# Shaping a nanobody against a UPF0235 protein

The target is UPF0235 protein ENI85_08465, from a Deltaproteobacteria bacterium: MTTSSRRILSTRLTVKVVPGASRDEIAGWLEESLKIRVVAPPEKGKANSAVEKLLAGALGLSRRAVRVVSGATSQRKTLEISGLSLDEIRSKLAV

The starting binder is a 113-residue nanobody: QVQLQESGGGLVQAGGSLRLSCAASGNAFINNAAGWYRQAPGKEREFVAAIYLGGVTMYADSVKGRFTISRDNAKNTVYLQMNSLKPEDTAVYYCASNKGKYWGQGTQVTVSS

The predicted pose of the binder on its target:
């Protein structure tokens, strides 16, 4: 019998965010951190919301599945991603 | 069965432009990231560009600002617009999807000085 886990995985991912960019972009990996550019400006949580929306869309997850949990006012942020392991996240962002 | 076919390669002068196309049979791109790789003679294949669900893109540093990836879902086709071409861009360009599960035969791009 195969073991099937329906529990929600909670994966923490470090990102480096550049707000106010000319376009939304995944800029690549730096070791374990994902570099991301967003058009949204840095203030009032707009960049955080843009990063959550961008990554949820790229991973095929609901918006509620991606949340900034640390570094809300910093370029370096920690996201909590529900439903995917780190390996699955890396696989979905690979071509 | 999914098949990817690249087209649009050729010989171009340095500073010129080419547009590569990658047409898929079936729905290879609908729920998958798509991308382009290239391989020059004697070198390992290298990543060029990707487009993800929702339209987010990723580019290798060597092509940023010069290349643009896009897709047309109605035509099930992914494009690579290559501007300001350099001799260093000479390679066979491959279209890929789903971590290389679906892979094209490649199209040659040759940039002369």
């Amino acid at each position: 019998m195969t073991t099937s886990s329906r529990r929600i995985l909670s994966t923490r991912l470090t990102v480096k965010v550049v707000p106010g960019a000319s376009r939304d972009e995944i800029a690549g990996w730096l070791e374990e951190s994902l570099k991301i550019r967003v058009v949204a400006p840095p203030e009032k949580g707009k960049a955080n919301s843009a990063v959550e929306k961008l990554l949820a869309g790229a991973l095929g997850l609901s918006r509620r599945a991606v949340r900034v949990v640390s570094g809300a006012t910093s370029q370096r942020k920690t996201l909590e991603i529900s439903g995917l392991s780190l390996d699955e996240i890396r696989s979905k962002l690979a071509v | 069965q999914v098949q990817l076919q690249e087209s649009g390669g050729g010989l171009v002068q340095a500073g010129g432009s080419l547009r590569l196309s990658c047409a898929a049979s079936g729905n290879a791109f609908i729920n998958n990231a798509a991308g382009w790789y290239r391989q020059a003679p004697g070198k390992e294949r290298e990543f060029v560009a990707a487009i993800y669900l929702g339209g987010v893109t990723m580019y290798a540093d060597s092509v940023k600002g010069r290349f643009t990836i896009s897709r047309d879902n109605a035509k099930n086709t992914v494009y690579l617009q290559m501007n300001s071409l350099k001799p260093e861009d000479t390679a066979v360009y491959y279209c890929a999807s789903n971590k290389g599960k679906y892979w094209g035969q490649g199209t040659q791009v040759t940039v002369s000085s």

The site spans a target strand (E25 to G28), helical residues including L54, A58 and L93, and the C-terminal V95. The binder meets it mainly through CDR2, helped by framework residues and K99 of CDR3.

Nothing here is measured: every structure and every effect on binding comes from a model. Numbering is sequential along each chain, with no antibody scheme, and residues are the binder's unless called the target's. Each mutant is made from, and compared with, the best design so far, called the parent.

## Mutant 1

Q: Is T57->A, in CDR2, likely to reinforce the interaction?

A: Yes, it is predicted to, and this mutant becomes the parent. Position 57 hydrogen-bonds to target I26 backbone to backbone, which alanine does too. Nearby, V56 gains target D24, while F47 and M58 replace A50 against target V95. The smaller side chain may let the loop settle differently.

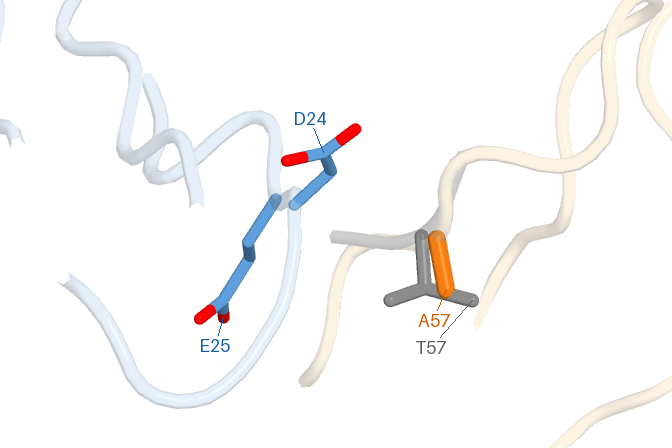
T57->A near target D24 and E25, with the old side chain gray, the new one orange and target residues blue. Throughout, dashed lines are the polar contacts of just the one model drawn; the text follows the consensus of the predictions, so the two can differ.

## Mutant 2

Q: Does A33->P, in CDR1, help or harm predicted binding?

A: Neither, really, so the parent stays. Alanine has no lasting target contact, and proline only grazes target K92. A50 regains target V95, to no evident benefit.

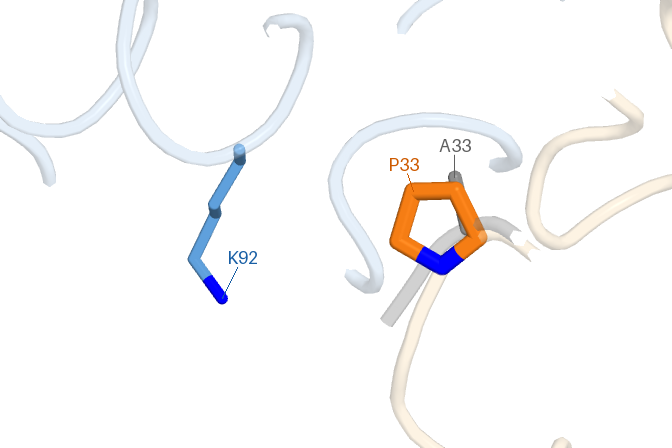
A33->P beside target K92.

## Mutant 3

Q: With Y52->M, in CDR2, does predicted binding drop?

A: Yes, sharply. Tyrosine lies against target I26, A58 and L93 and hydrogen-bonds to the L93 backbone. The mutant cannot be placed reliably. Methionine lacks both ring and hydroxyl, and in this parent nothing seems to compensate.

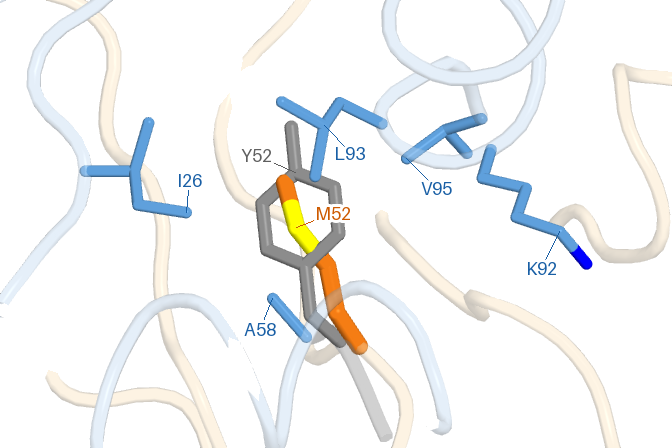
Y52->M among target I26, A58 and L93.

## Mutant 4

Q: True or false: the mutant with A57->R, N98->W and K99->I is predicted to bind about as well as the parent?

A: False; it fares far worse, and its placement is uncertain. In the parent, A57 bonds to target I26, while in CDR3 N98 is free of the target and K99 brushes target S91. Arginine might crowd the backbone pairing, but no change can be blamed individually.

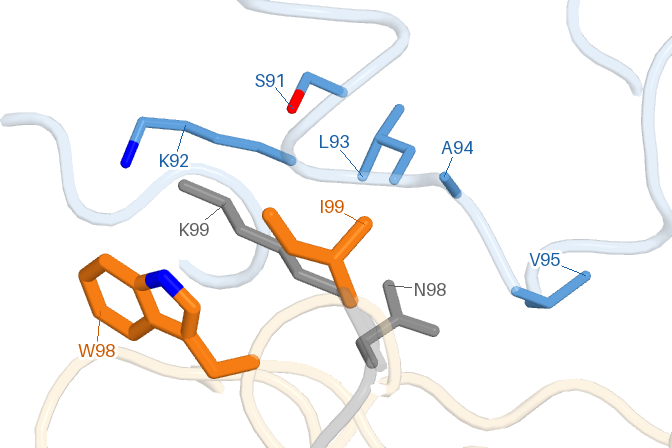
N98->W and K99->I, overlaid on the parent's pose, near target S91 to V95.

## Mutant 5

Q: Is K99->L likely to strengthen the interaction?

A: No, it is likely undermined. Leucine rests against target S91 and A94, where lysine only skims S91, but F47 loses target V95 and V56 loses target D24. A greasier side chain may gain local contact at the expense of the wider fit.

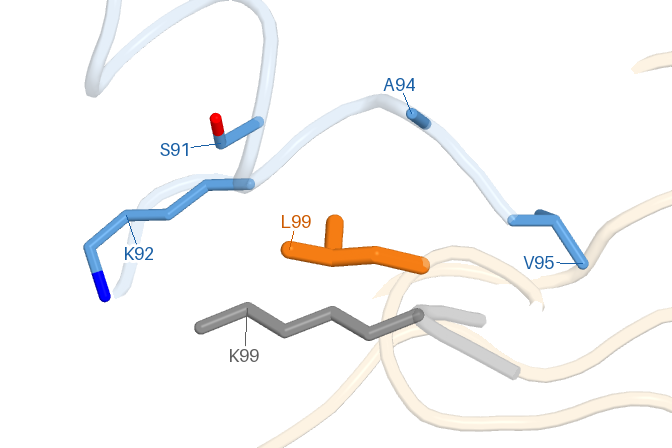
K99->L near target S91 and A94.

## Mutant 6

Q: Do Y52->W and K99->W together help or harm predicted binding?

A: They harm it greatly, and no dependable complex emerges. Tryptophan cannot reproduce the hydroxyl of Y52, which bonds to target L93, and it adds bulk where K99 passes target S91. Either change could be responsible.

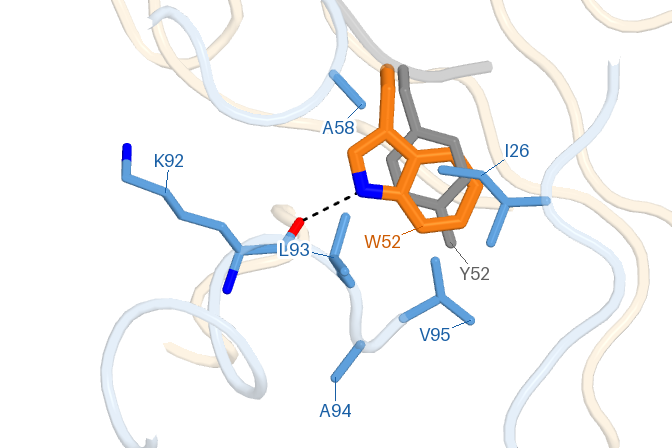
Y52->W near target I26, A58 and L93.

## Mutant 7

Q: Does predicted binding fall with L53->N, in CDR2?

A: Yes, it falls. Leucine covers target A58, a small nonpolar residue that probably suits a hydrocarbon partner better than an amide. That remains an inference, since the mutant's position is unresolved.

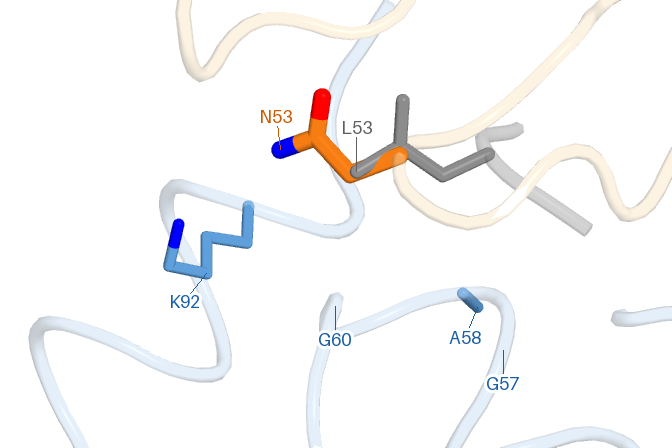
L53->N near target G57, A58 and G60.

## Mutant 8

Q: True or false: Y52->D, G54->D and N98->S leave predicted binding about equal to the parent's?

A: False; it is far weaker, with no trustworthy binding geometry. Y52 occupies the nonpolar patch of target I26, A58 and L93, G54 skims target G57, and N98 has no steady partner. Burying aspartate at 52 is plausibly costly, though not tested alone.

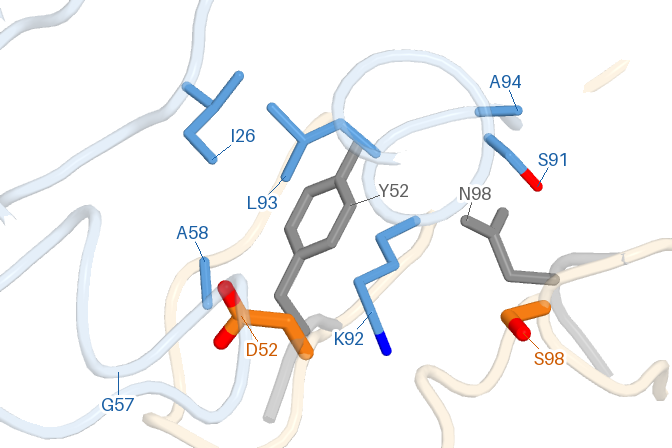
Y52->D and N98->S, overlaid on the parent's pose, near target I26, A58 and L93.

## Mutant 9

Q: Are L53->R, G54->N and M58->F, all in CDR2, likely to reinforce binding?

A: No, they are predicted to weaken it severely, and the model cannot settle on an arrangement. The parent's three residues meet target A58, G57 and V95, respectively. Every replacement is larger, so crowding is possible, but their effects cannot be separated.

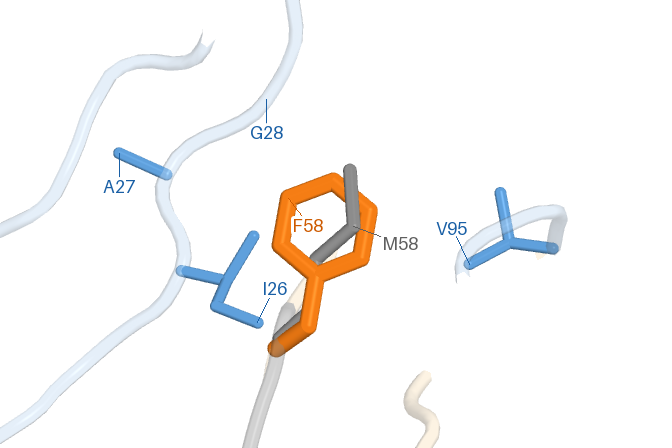
M58->F, overlaid on the parent's pose, near target I26, G28 and V95.

## Mutant 10

Q: In the model, do M58->W and N98->M help or harm binding?

A: They do great harm, leaving the complex ill defined. M58 touches target V95 while N98 has no regular contact, so a rigid ring replacing flexible methionine is the likelier, unproven, cause.

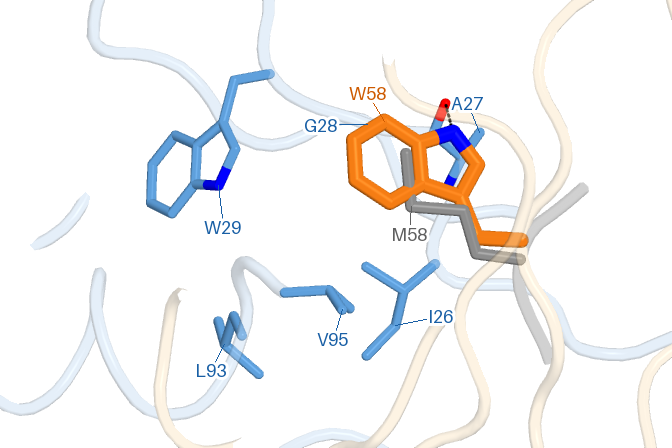
M58->W near target I26 to W29 and V95.

## Mutant 11

Q: With G54->D and A57->E, does computed binding drop?

A: Yes, steeply, and no reliable placement is found. G54 lies close to target G57, and A57 pairs with target I26. Aspartate may lack room, or glutamate may be repelled by target D24 and E25.

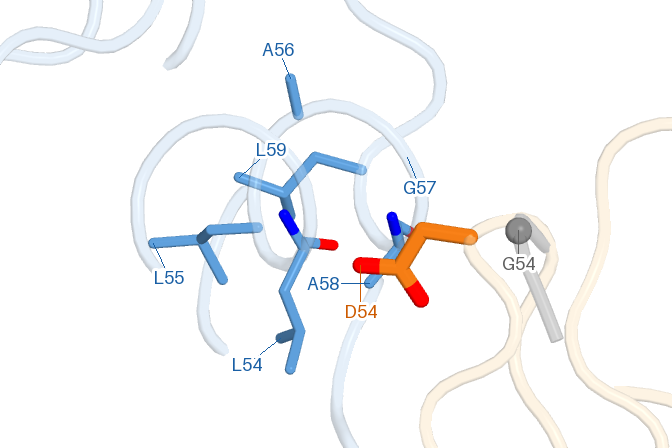
G54->D, overlaid on the parent's pose, near target L54 to L59.

## Mutant 12

Q: True or false: the mutant with A33->P, Y52->M and Y59->I (in CDR2) is predicted to match the parent?

A: False; it is predicted to bind far better and becomes the parent. P33 now touches target A94. M52 keeps target A58 and L93, giving up I26 and tyrosine's hydrogen bond. Position 59 leaves target R23 to lie against target E25, and its backbone bonds to target I26 and R37. V56 trades target D24 and E25 for G57 and A58, F47 loses target V95, and framework D61 forms a salt bridge with target K35.

Isoleucine favors extended backbone and may support the longer strand pairing. Yet Y59->I is never tested alone, and the other changes are separately neutral and very harmful, so the credit belongs to the combination.

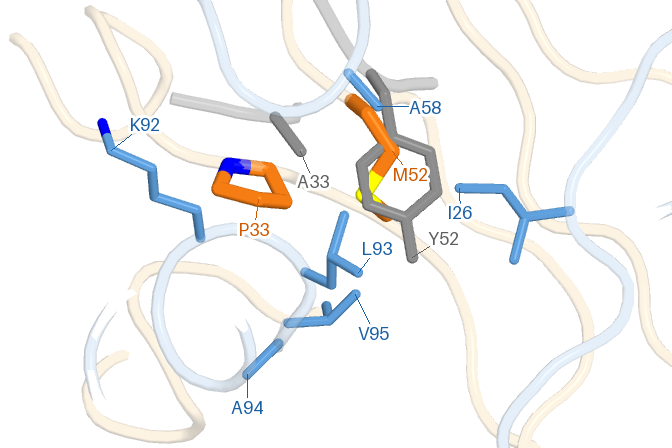
Y52->M and A33->P near target A58, L93 and A94.

## Mutant 13

Q: Is I30->S, in CDR1, likely to reinforce the interaction?

A: No, it is likely left as is, and the parent is kept. Neither side chain has a sustained contact with the target.

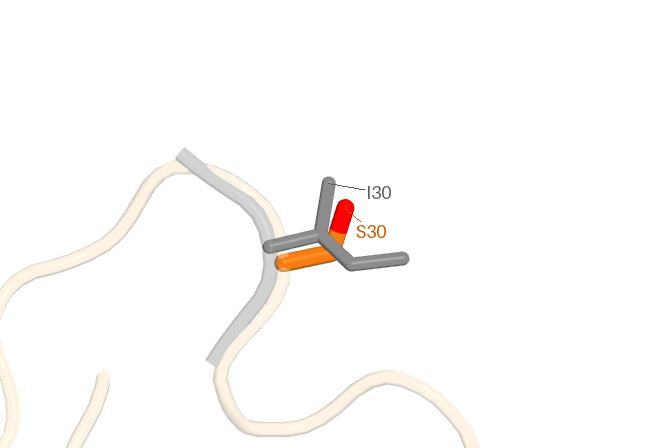
I30->S, with no target residue close enough to draw.

## Mutant 14

Q: Do P33->A and M52->F help or harm predicted binding?

A: They harm it badly. Alanine only grazes target K92, A94 and V95, where proline sits against A94. Phenylalanine keeps target A58 and L93 and adds I26, and L53 gains a backbone bond to target A58. However, V56 swaps target G57 and A58 for E25, which I59 loses. The loop may be displaced, though the contacts do not clearly explain so large a loss.

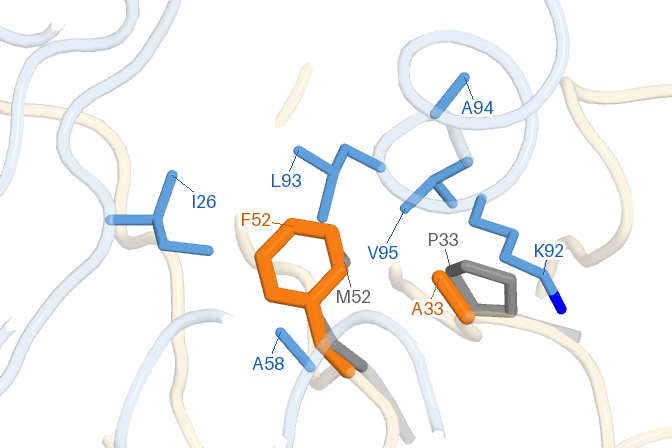
M52->F and P33->A near target I26, A58, L93 and A94.

## Mutant 15

Q: Does L53->T lower predicted binding?

A: Yes, it does. Leucine lightly touches target G57 through G60; threonine misses L59. New contacts of A50 with target V95 and T68 with target R23 do not compensate. As with asparagine, a shorter, more polar side chain seems to cover this surface less well.

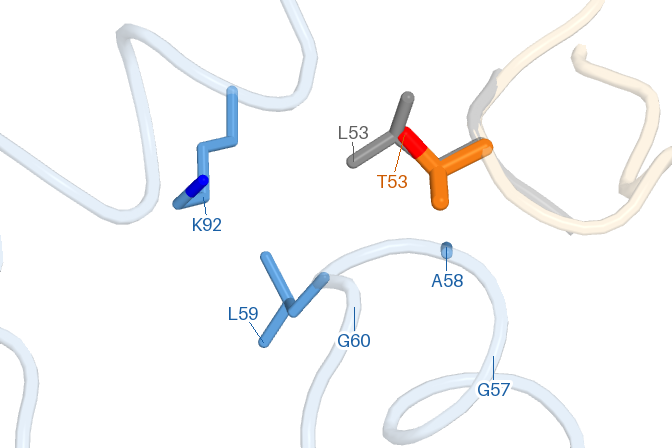
L53->T near target G57 to G60.

## Mutant 16

Q: True or false: P33->L leaves predicted binding about the same?

A: False; it is far worse, and the mutant has no convincing placement. Proline fits against target A94. Leucine may be too large there, or may lose a useful backbone constraint.

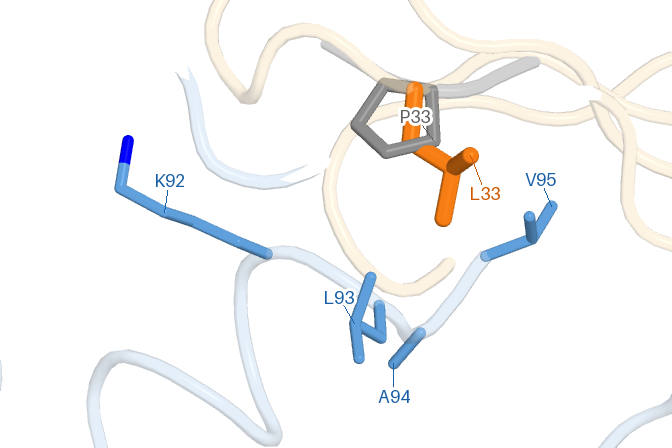
P33->L near target K92 to V95.

## Mutant 17

Q: Are A50->I, in CDR2, and K99->L likely to reinforce binding?

A: No, they are expected to undermine it heavily, and the geometry becomes uncertain. A50 just reaches target V95, and K99 now lies along target S91 and A94. K99->L is unfavorable in an earlier parent, and isoleucine may add crowding.

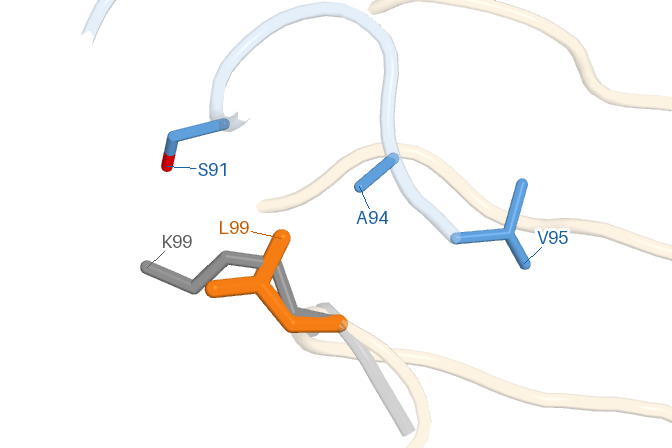
K99->L, overlaid on the parent's pose, near target S91, A94 and V95.

## Mutant 18

Q: Do A57->I and K99->N help or harm modelled binding?

A: They harm it severely, and no firm pose results. Branched isoleucine could disturb the pairing with target I26, and asparagine lacks lysine's reach along target S91 and A94. Neither is isolated.

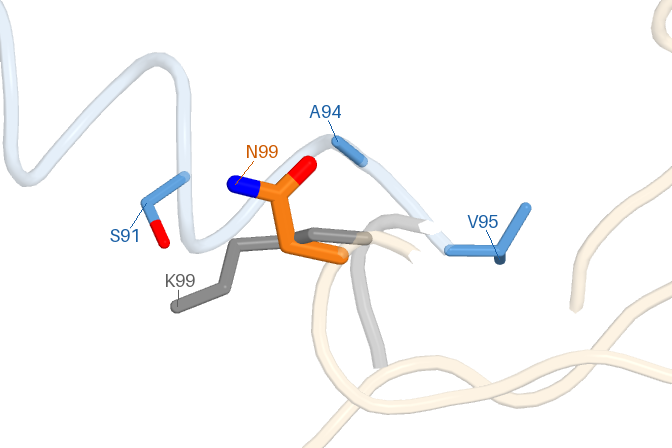
K99->N near target S91, A94 and V95.

## Mutant 19

Q: With F29->L in CDR1 and G55->D in CDR2, does predicted binding drop?

A: No, it climbs, and both changes are kept. Neither position holds a steady target contact before or after, though L53 settles against target A58. An indirect effect on loop shape is possible, but the contacts do not show which change matters.

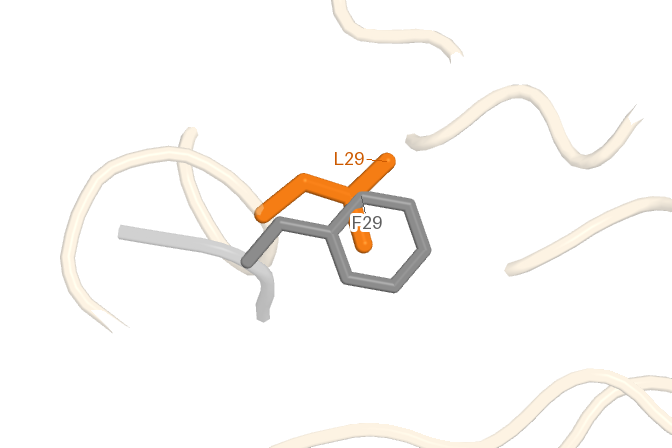
F29->L, with no target residue close enough to draw.

## The resulting design

Mutant 19 is the best overall, with a confidently modelled interface and far better predicted binding than the start. It carries F29->L, A33->P, Y52->M, G55->D, T57->A and Y59->I.

Its sequence is: QVQLQESGGGLVQAGGSLRLSCAASGNALINNPAGWYRQAPGKEREFVAAIMLGDVAMIADSVKGRFTISRDNAKNTVYLQMNSLKPEDTAVYYCASNKGKYWGQGTQVTVSS

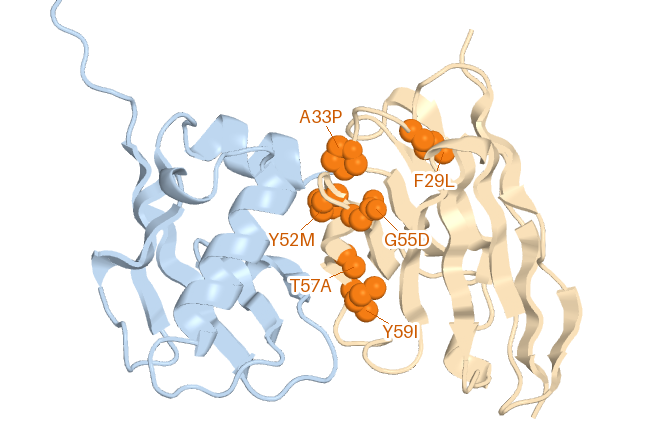
The final complex, with the target pale blue, the binder pale orange and side chains that differ from the start as orange spheres.

## What this target wants

The predictions favor a CDR2 that pairs backbone to backbone with target I26, through a small alanine at 57 and isoleucine at 59. Aliphatic M52, L53 and V56 cover the patch around target A58, and flexible M58 lies over target I26 and G28. Methionine at 52 is favored only in company with P33 and I59.

At the edges, acidic D61 pairs with target K35 and R37. Lysine is preferred at 99, where it hydrogen-bonds to target S91 and lies along A94. Target V95 is held by Y37 and the backbones of K99 and G100.

The predictions argue against short polar residues at 53 and leucine at 33 or 99. Larger residues at 50, 54, 57 and 58, and tryptophan or aspartate at 52, also look risky, though the evidence comes only from combined changes.